Recognition of an NlpE-like protein by a designed minibinder

A tyrosine stands on a loop of an NlpE-like protein from Flavobacteriaceae, an aromatic ring amid a largely acidic surface. Beside it run strands bearing aspartates, glutamates, threonines, a few hydrophobic residues and an arginine. This is the site addressed by a helical minibinder of 94 residues.

The target sequence, which may be one domain of the protein, is: MKSKNIIQIVMVAFFMLTLSSFKNIQNAKTITAVFDGAEDYGYNFIFTNDDEDERTITFQNINNDVLKSFDLNSDALIGTKMKVTYTTEILVEEDEDGFEIETEASTITKLEKVK

The starting binder is: SEEEQEEVRRFLRRVLPVIRRIVAIVEIVVELFGDDNPDLVIRVIRIALIIVRELIREAIARSRQNIQQNEDIQDMLDEHHRLKEMLRRLERAQ

All structures and effects on binding described here are computed, not measured. Each design is made by mutating the best one so far, called the reference, and is compared with it.

At the start, the binder's Ile56, Ile60, Ile67 and Leu77 gather around that tyrosine, the target's Tyr41. The binder's second helix presents arginines to the target's Glu39 and Asp40, its third helix lies against Asp36, Arg55 and Thr56, and the loop between them reaches Thr58 and Glu104.

The first design combines Ser1→Thr and Asp75→Glu. Ser1, at the binder's amino terminus, hydrogen-bonds to the target's Asp97, while Asp75, in the third helix, forms a salt bridge with the target's Arg55. The calculations indicate that the pair disfavors complex formation. Thr1 rests against Asp97 without the hydrogen bond, Glu75 finds no steady partner, and the binder's Asp78 no longer lies closely against Arg55. Both mutations preserve chemical character, so geometry is probably at issue, but their shares cannot be separated.

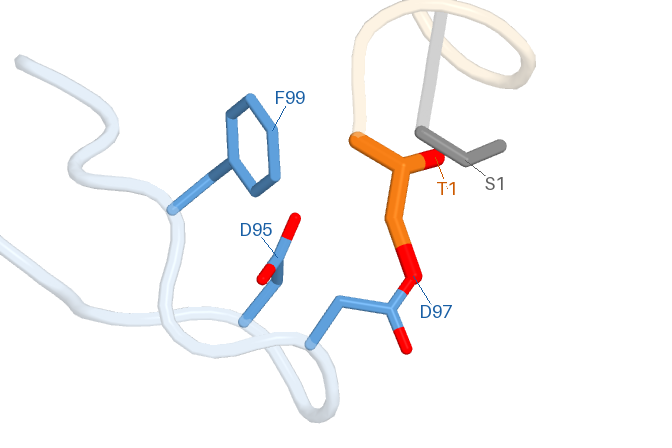
Ser1→Thr near the target's Asp95, Asp97 and Phe99, with the old side chain gray, the new one orange and target residues blue. Dashes in these pictures mark polar contacts in a single prediction; a bond that most other predictions lack is treated as absent in the text.

Gln69→Ser shortens a residue in the binder's connecting loop that touches and hydrogen-bonds to the target's Glu104. Relative to the reference, this design is predicted to bind better. Ser69 makes no steady contact with the target, so the contacts do not explain the gain, although they suggest that this exposed hydrogen bond is dispensable. Ser69 is carried forward.

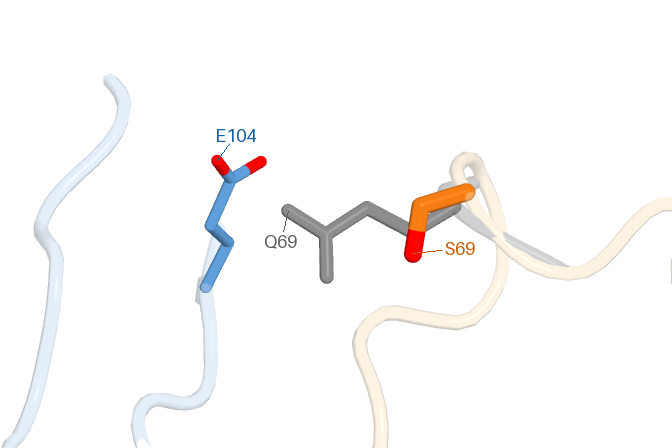
Gln69→Ser beside the target's Glu104.

Next come Ser1→Asp and Arg88→Leu. In the current reference, Ser1 hydrogen-bonds to the target's Asp95 and Asp97. Arg88, in the third helix, forms a salt bridge with the target's Asp36 and a hydrogen bond to its backbone. The expected effect on affinity is detrimental, and neither new residue keeps a steady contact. An aspartate is plausibly unwelcome among acids, and leucine can supply neither charge nor a side-chain hydrogen bond. Either change could account for the result.

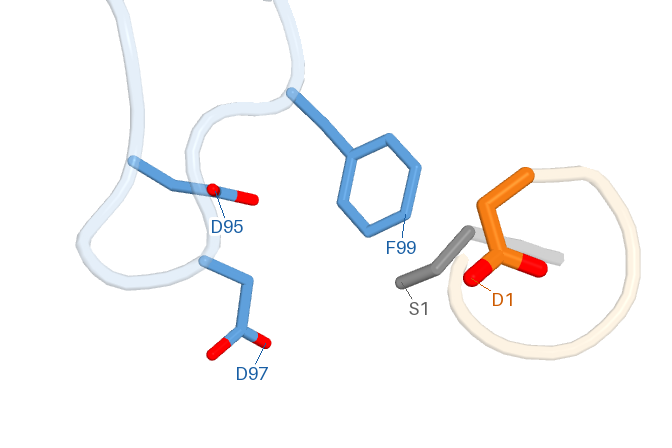
Ser1→Asp near the target's Asp95, Asp97 and Phe99.

Gln74→Asn and Leu77→Met both alter the third helix. Gln74 only grazes the target's Arg55 and Thr56, whereas Leu77 sits against Tyr41 and Thr56. This variant shows a large predicted loss in affinity. Met77 retains the leucine's partners and Asn74 still brushes Arg55, so the contacts say little about why. Methionine is more flexible than leucine and asparagine is a poorer helix former than glutamine, but neither mutation is tested alone.

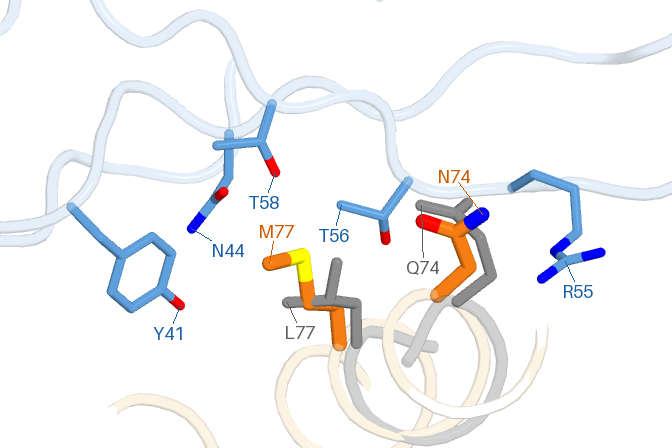
Leu77→Met and Gln74→Asn with the target's Tyr41, Asn44, Arg55, Thr56 and Thr58.

Ile60→Trp enlarges a side chain of the second helix that leans on the target's Tyr41. The mutation is predicted to weaken the interaction. The tryptophan reaches both Tyr41 and the target's Gln60, and elsewhere the binder's Gln74 gains a hydrogen bond to the Thr56 backbone while its His80 meets Glu39. However, the binder's Asn66 loses its hydrogen bond to the backbone of the target's Glu104. The bulky ring may shift the binder, and the added contacts evidently do not compensate.

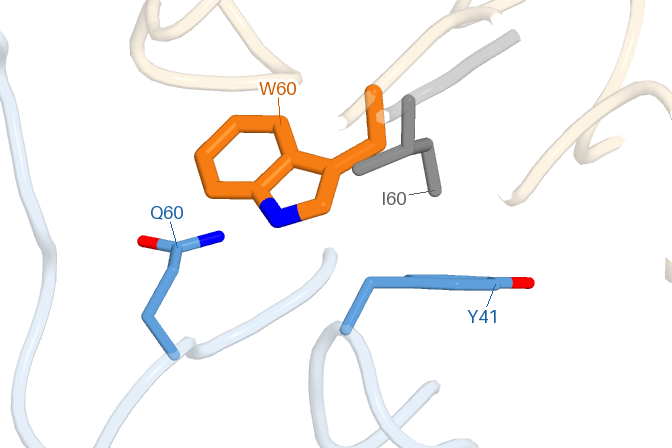
Ile60→Trp with the target's Tyr41 and Gln60.

His81→Lys replaces a third-helix residue that hydrogen-bonds to the target's Asp36 and nestles against both Asp36 and Ile46. With lysine here, the modelled complex appears far less stable than the reference, and the binder can no longer be placed with confidence. A positive charge might seem ideal beside an aspartate. The likely advantage of histidine is that one compact ring offers both a directed hydrogen bond and a flat surface for the isoleucine, which a flexible chain cannot reproduce.

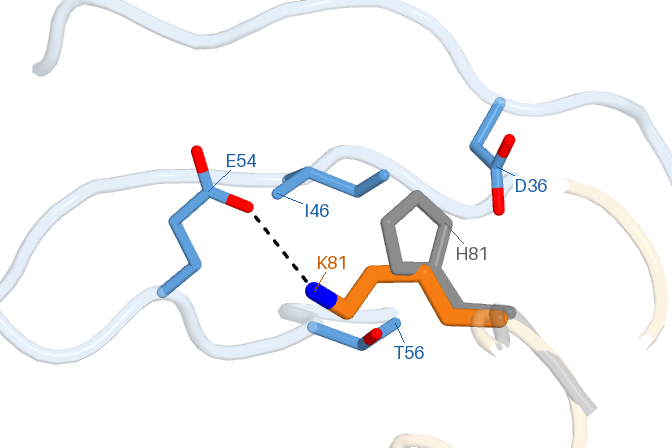
His81→Lys with the target's Asp36, Ile46, Glu54 and Thr56.

Arg57→His changes the second-helix residue that forms a salt bridge with the target's Asp40. By calculation, the mutation disfavors association. His57 touches Asp40 and Tyr41, but the salt bridge is gone. Histidine is shorter and mostly uncharged at neutral pH, and simple contact seems a poor exchange for an ion pair on this acidic loop.

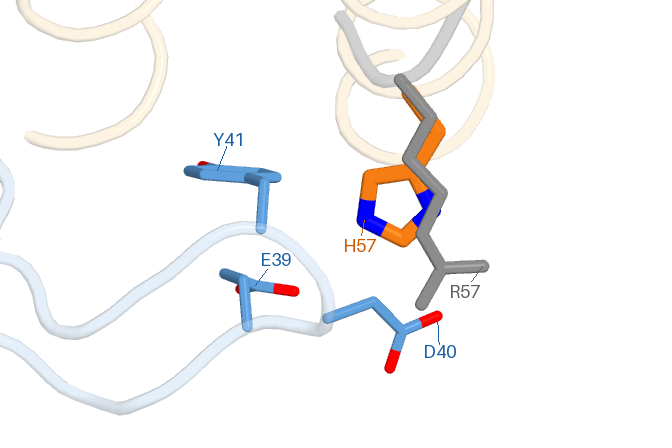
Arg57→His with the target's Glu39, Asp40 and Tyr41.

Arg88→Lys keeps the charge of the binder residue that engages both the carboxylate and the backbone of the target's Asp36. Compared with the reference, the design is predicted to bind worse. Lys88 has no lasting contact, and the hydrogen bond from the binder's Asn66 to the target's Glu104 backbone also disappears. Like leucine before it, lysine fails to hold Asp36, which suggests that the reach and spread-out donors of the guanidinium group matter beyond charge alone.

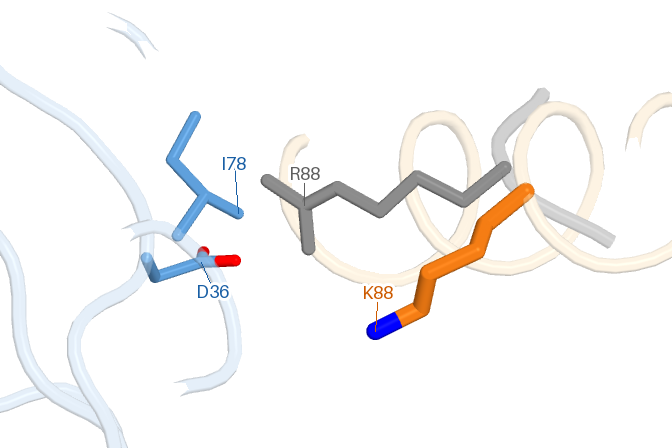
Arg88→Lys with the target's Asp36 and Ile78.

Gln68→Ile falls in the connecting loop, where the glutamine lies against the target's Ile57 and hydrogen-bonds to the backbone of Thr58. The predicted effect on affinity is strongly detrimental. Ile68 makes only glancing contact with the target's Thr58 and Ser106, and the binder's Asn66 again lets go of the Glu104 backbone. A hydrophobic neighbor does not guarantee a hydrophobic site. Isoleucine lacks the amide, and its branching near the main chain may distort the loop.

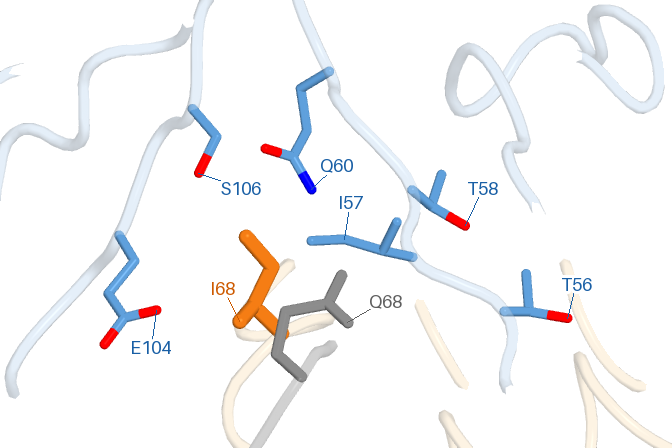
Gln68→Ile with the target's Thr56, Ile57, Thr58, Gln60, Glu104 and Ser106.

Gln74→Val revisits the third-helix position that skims the target's Arg55 and Thr56. The variant gives a computed gain in affinity. Valine touches the same residues just as lightly, so no new contact accounts for the improvement. A small nonpolar group may be easier to shelter here than an amide, which would fit the earlier asparagine design, although that one also carried Met77. Val74 joins Ser69 in the reference.

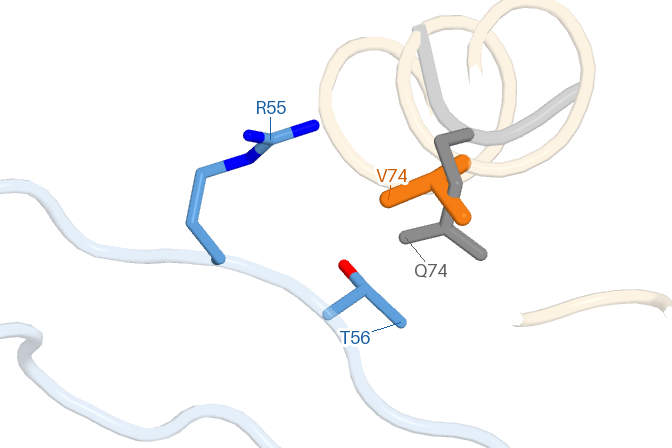
Gln74→Val beside the target's Arg55 and Thr56.

Arg53→Gln neutralizes a second-helix residue that lies along the target's Glu39 and forms a salt bridge with it. The modelled interaction weakens. Gln53 scarcely reaches Glu39, and the binder's Gln68 slips away from the target's Ile57. A neutral amide is apparently too short or too weakly attracted to replace the arginine.

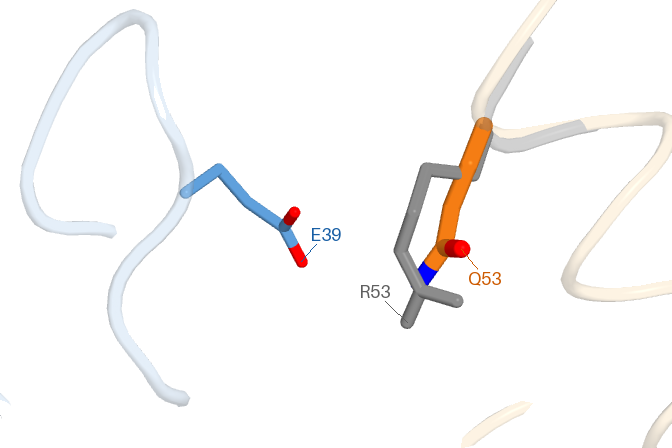
Arg53→Gln opposite the target's Glu39.

Arg53→Ala trims the same partner of Glu39 to a methyl group. Carrying alanine, the complex is predicted to be less stable than the reference. Ala53 has no steady contact, and although the binder's Arg57 picks up a salt bridge to Glu39, its Arg88 loses the hydrogen bond to the target's Asp36 backbone. The glutamine and alanine results together suggest that Glu39 is best served by a long cation of its own.

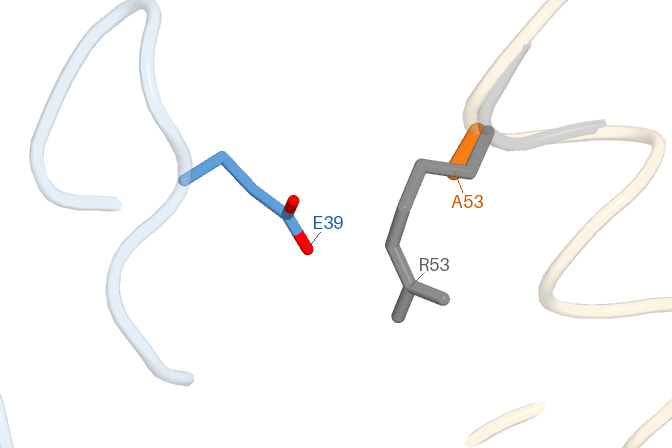
Arg53→Ala opposite the target's Glu39.

Ser69→Gln restores the original loop residue in place of a serine with no steady target contact, now with Val74 present. The calculations indicate that this is roughly neutral toward complex formation. Gln69 touches the target's Glu104 but does not regain the hydrogen bond. The earlier advantage of serine may therefore depend on context, and the position seems to contribute little directly. The reference keeps Ser69.

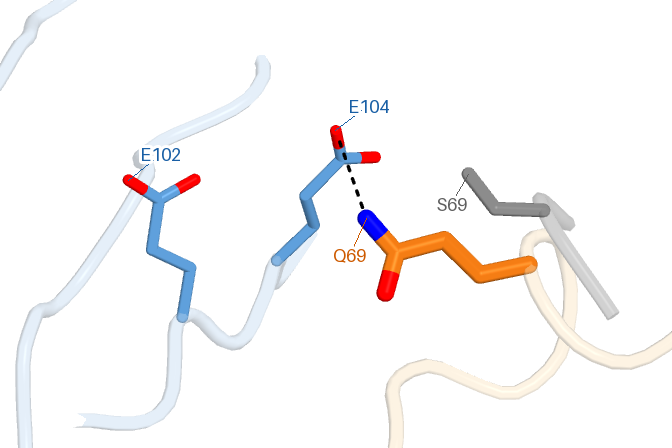
Ser69→Gln near the target's Glu102 and Glu104.

Another design pairs Ile67→His with His81→Lys. In the reference, the binder's loop residue Ile67 lightly touches the target's Tyr41, Thr58 and Gln60, while His81 engages Asp36 and Ile46. The double mutant is expected to bind far worse, and no reliable arrangement of the complex emerges. Lys81 has much the same effect alone, so it could explain the whole result. His67 does not rescue it, but its own effect remains unknown.

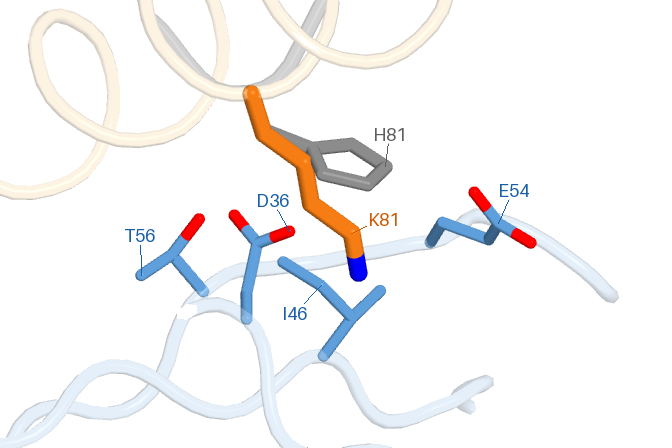
His81→Lys, with the variant laid onto the earlier design's pose, near the target's Asp36, Ile46, Glu54 and Thr56.

Arg64→His and Gln65→Gly change neighbors in the connecting loop. Arg64 just brushes the target's Thr103, and Gln65 has similarly faint contact with Glu102 and Thr103. The expected effect on affinity is beneficial. His64 settles against the target's Ile101 and hydrogen-bonds through its backbone to Thr103, while the Gly65 backbone bonds to the target's Gln60. The binder's Ile67 also closes on Gln60, and its Ser1 meets Phe99. Glycine may permit a loop conformation that brings the main chain nearer, with histidine covering a hydrophobic spot, but the credit belongs to the pair. Both are carried forward.

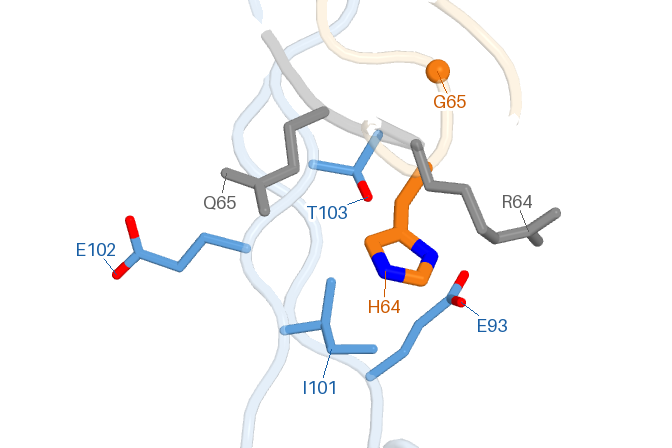
Arg64→His and Gln65→Gly with the target's Glu93, Ile101, Glu102 and Thr103.

Arg57→Gln is combined with Asp78→Glu. The binder's Arg57 touches and pairs with the target's Asp40. Asp78, in the third helix, lies against the target's Arg55, forms a salt bridge with it, and hydrogen-bonds to both side chain and backbone of Thr56. This variant shows a large computed loss in affinity, and its position on the target becomes uncertain. Glutamine removes a charge, as histidine did, and the extra methylene of glutamate may push the carboxylate out of a closely fitted network. How the loss divides between them is unresolved.

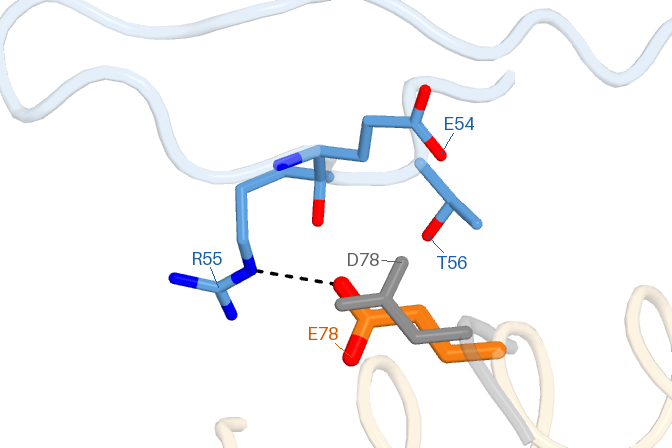
Asp78→Glu with the target's Glu54, Arg55 and Thr56.

The best design overall carries Arg64→His, Gln65→Gly, Gln69→Ser and Gln74→Val. It is predicted to bind far better than the starting binder, with a confidently modelled interface.

Its sequence is: SEEEQEEVRRFLRRVLPVIRRIVAIVEIVVELFGDDNPDLVIRVIRIALIIVRELIREAIARSHGNIQSNEDIVDMLDEHHRLKEMLRRLERAQ

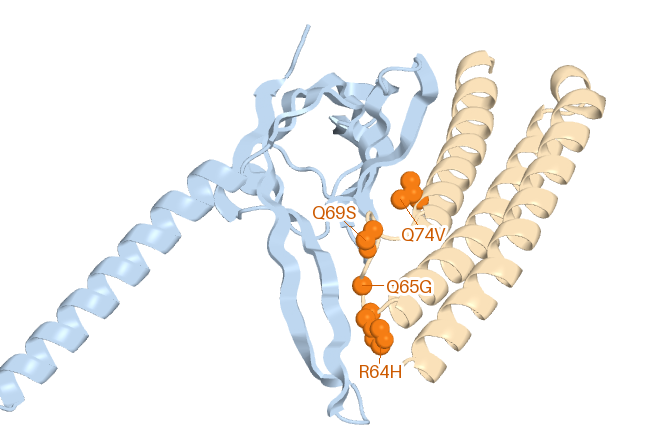
The whole final complex, with the target pale blue, the binder pale orange and the side chains that differ from the start as orange spheres.

The predictions favor a binder that surrounds the target's Tyr41 with moderately sized aliphatic side chains, here Ile56, Ile60 and Leu77, and answers the nearby acids with arginine: binder position 53 for Glu39, 57 for Asp40 and 88 for Asp36, where Lys84 also contributes. They strongly favor histidine over lysine at binder position 81, against the target's Asp36 and Ile46, and glutamine over isoleucine at 68, beside Ile57. Aspartates at binder positions 75 and 78 face the target's Arg55 and seem best left short, although glutamate was tried at each only alongside another mutation.

The predicted gains lie in and near the connecting loop, at positions that began with light or dispensable contacts. Here the models favor His64 with Gly65, bringing the binder's backbone against the target's Thr103 and Gln60, and a small nonpolar residue at 74, while 69 accepts serine or glutamine. They discourage tryptophan at binder position 60, neutral replacements for the salt-bridging arginines, and the assumption that a side chain of the same charge will make the same contacts.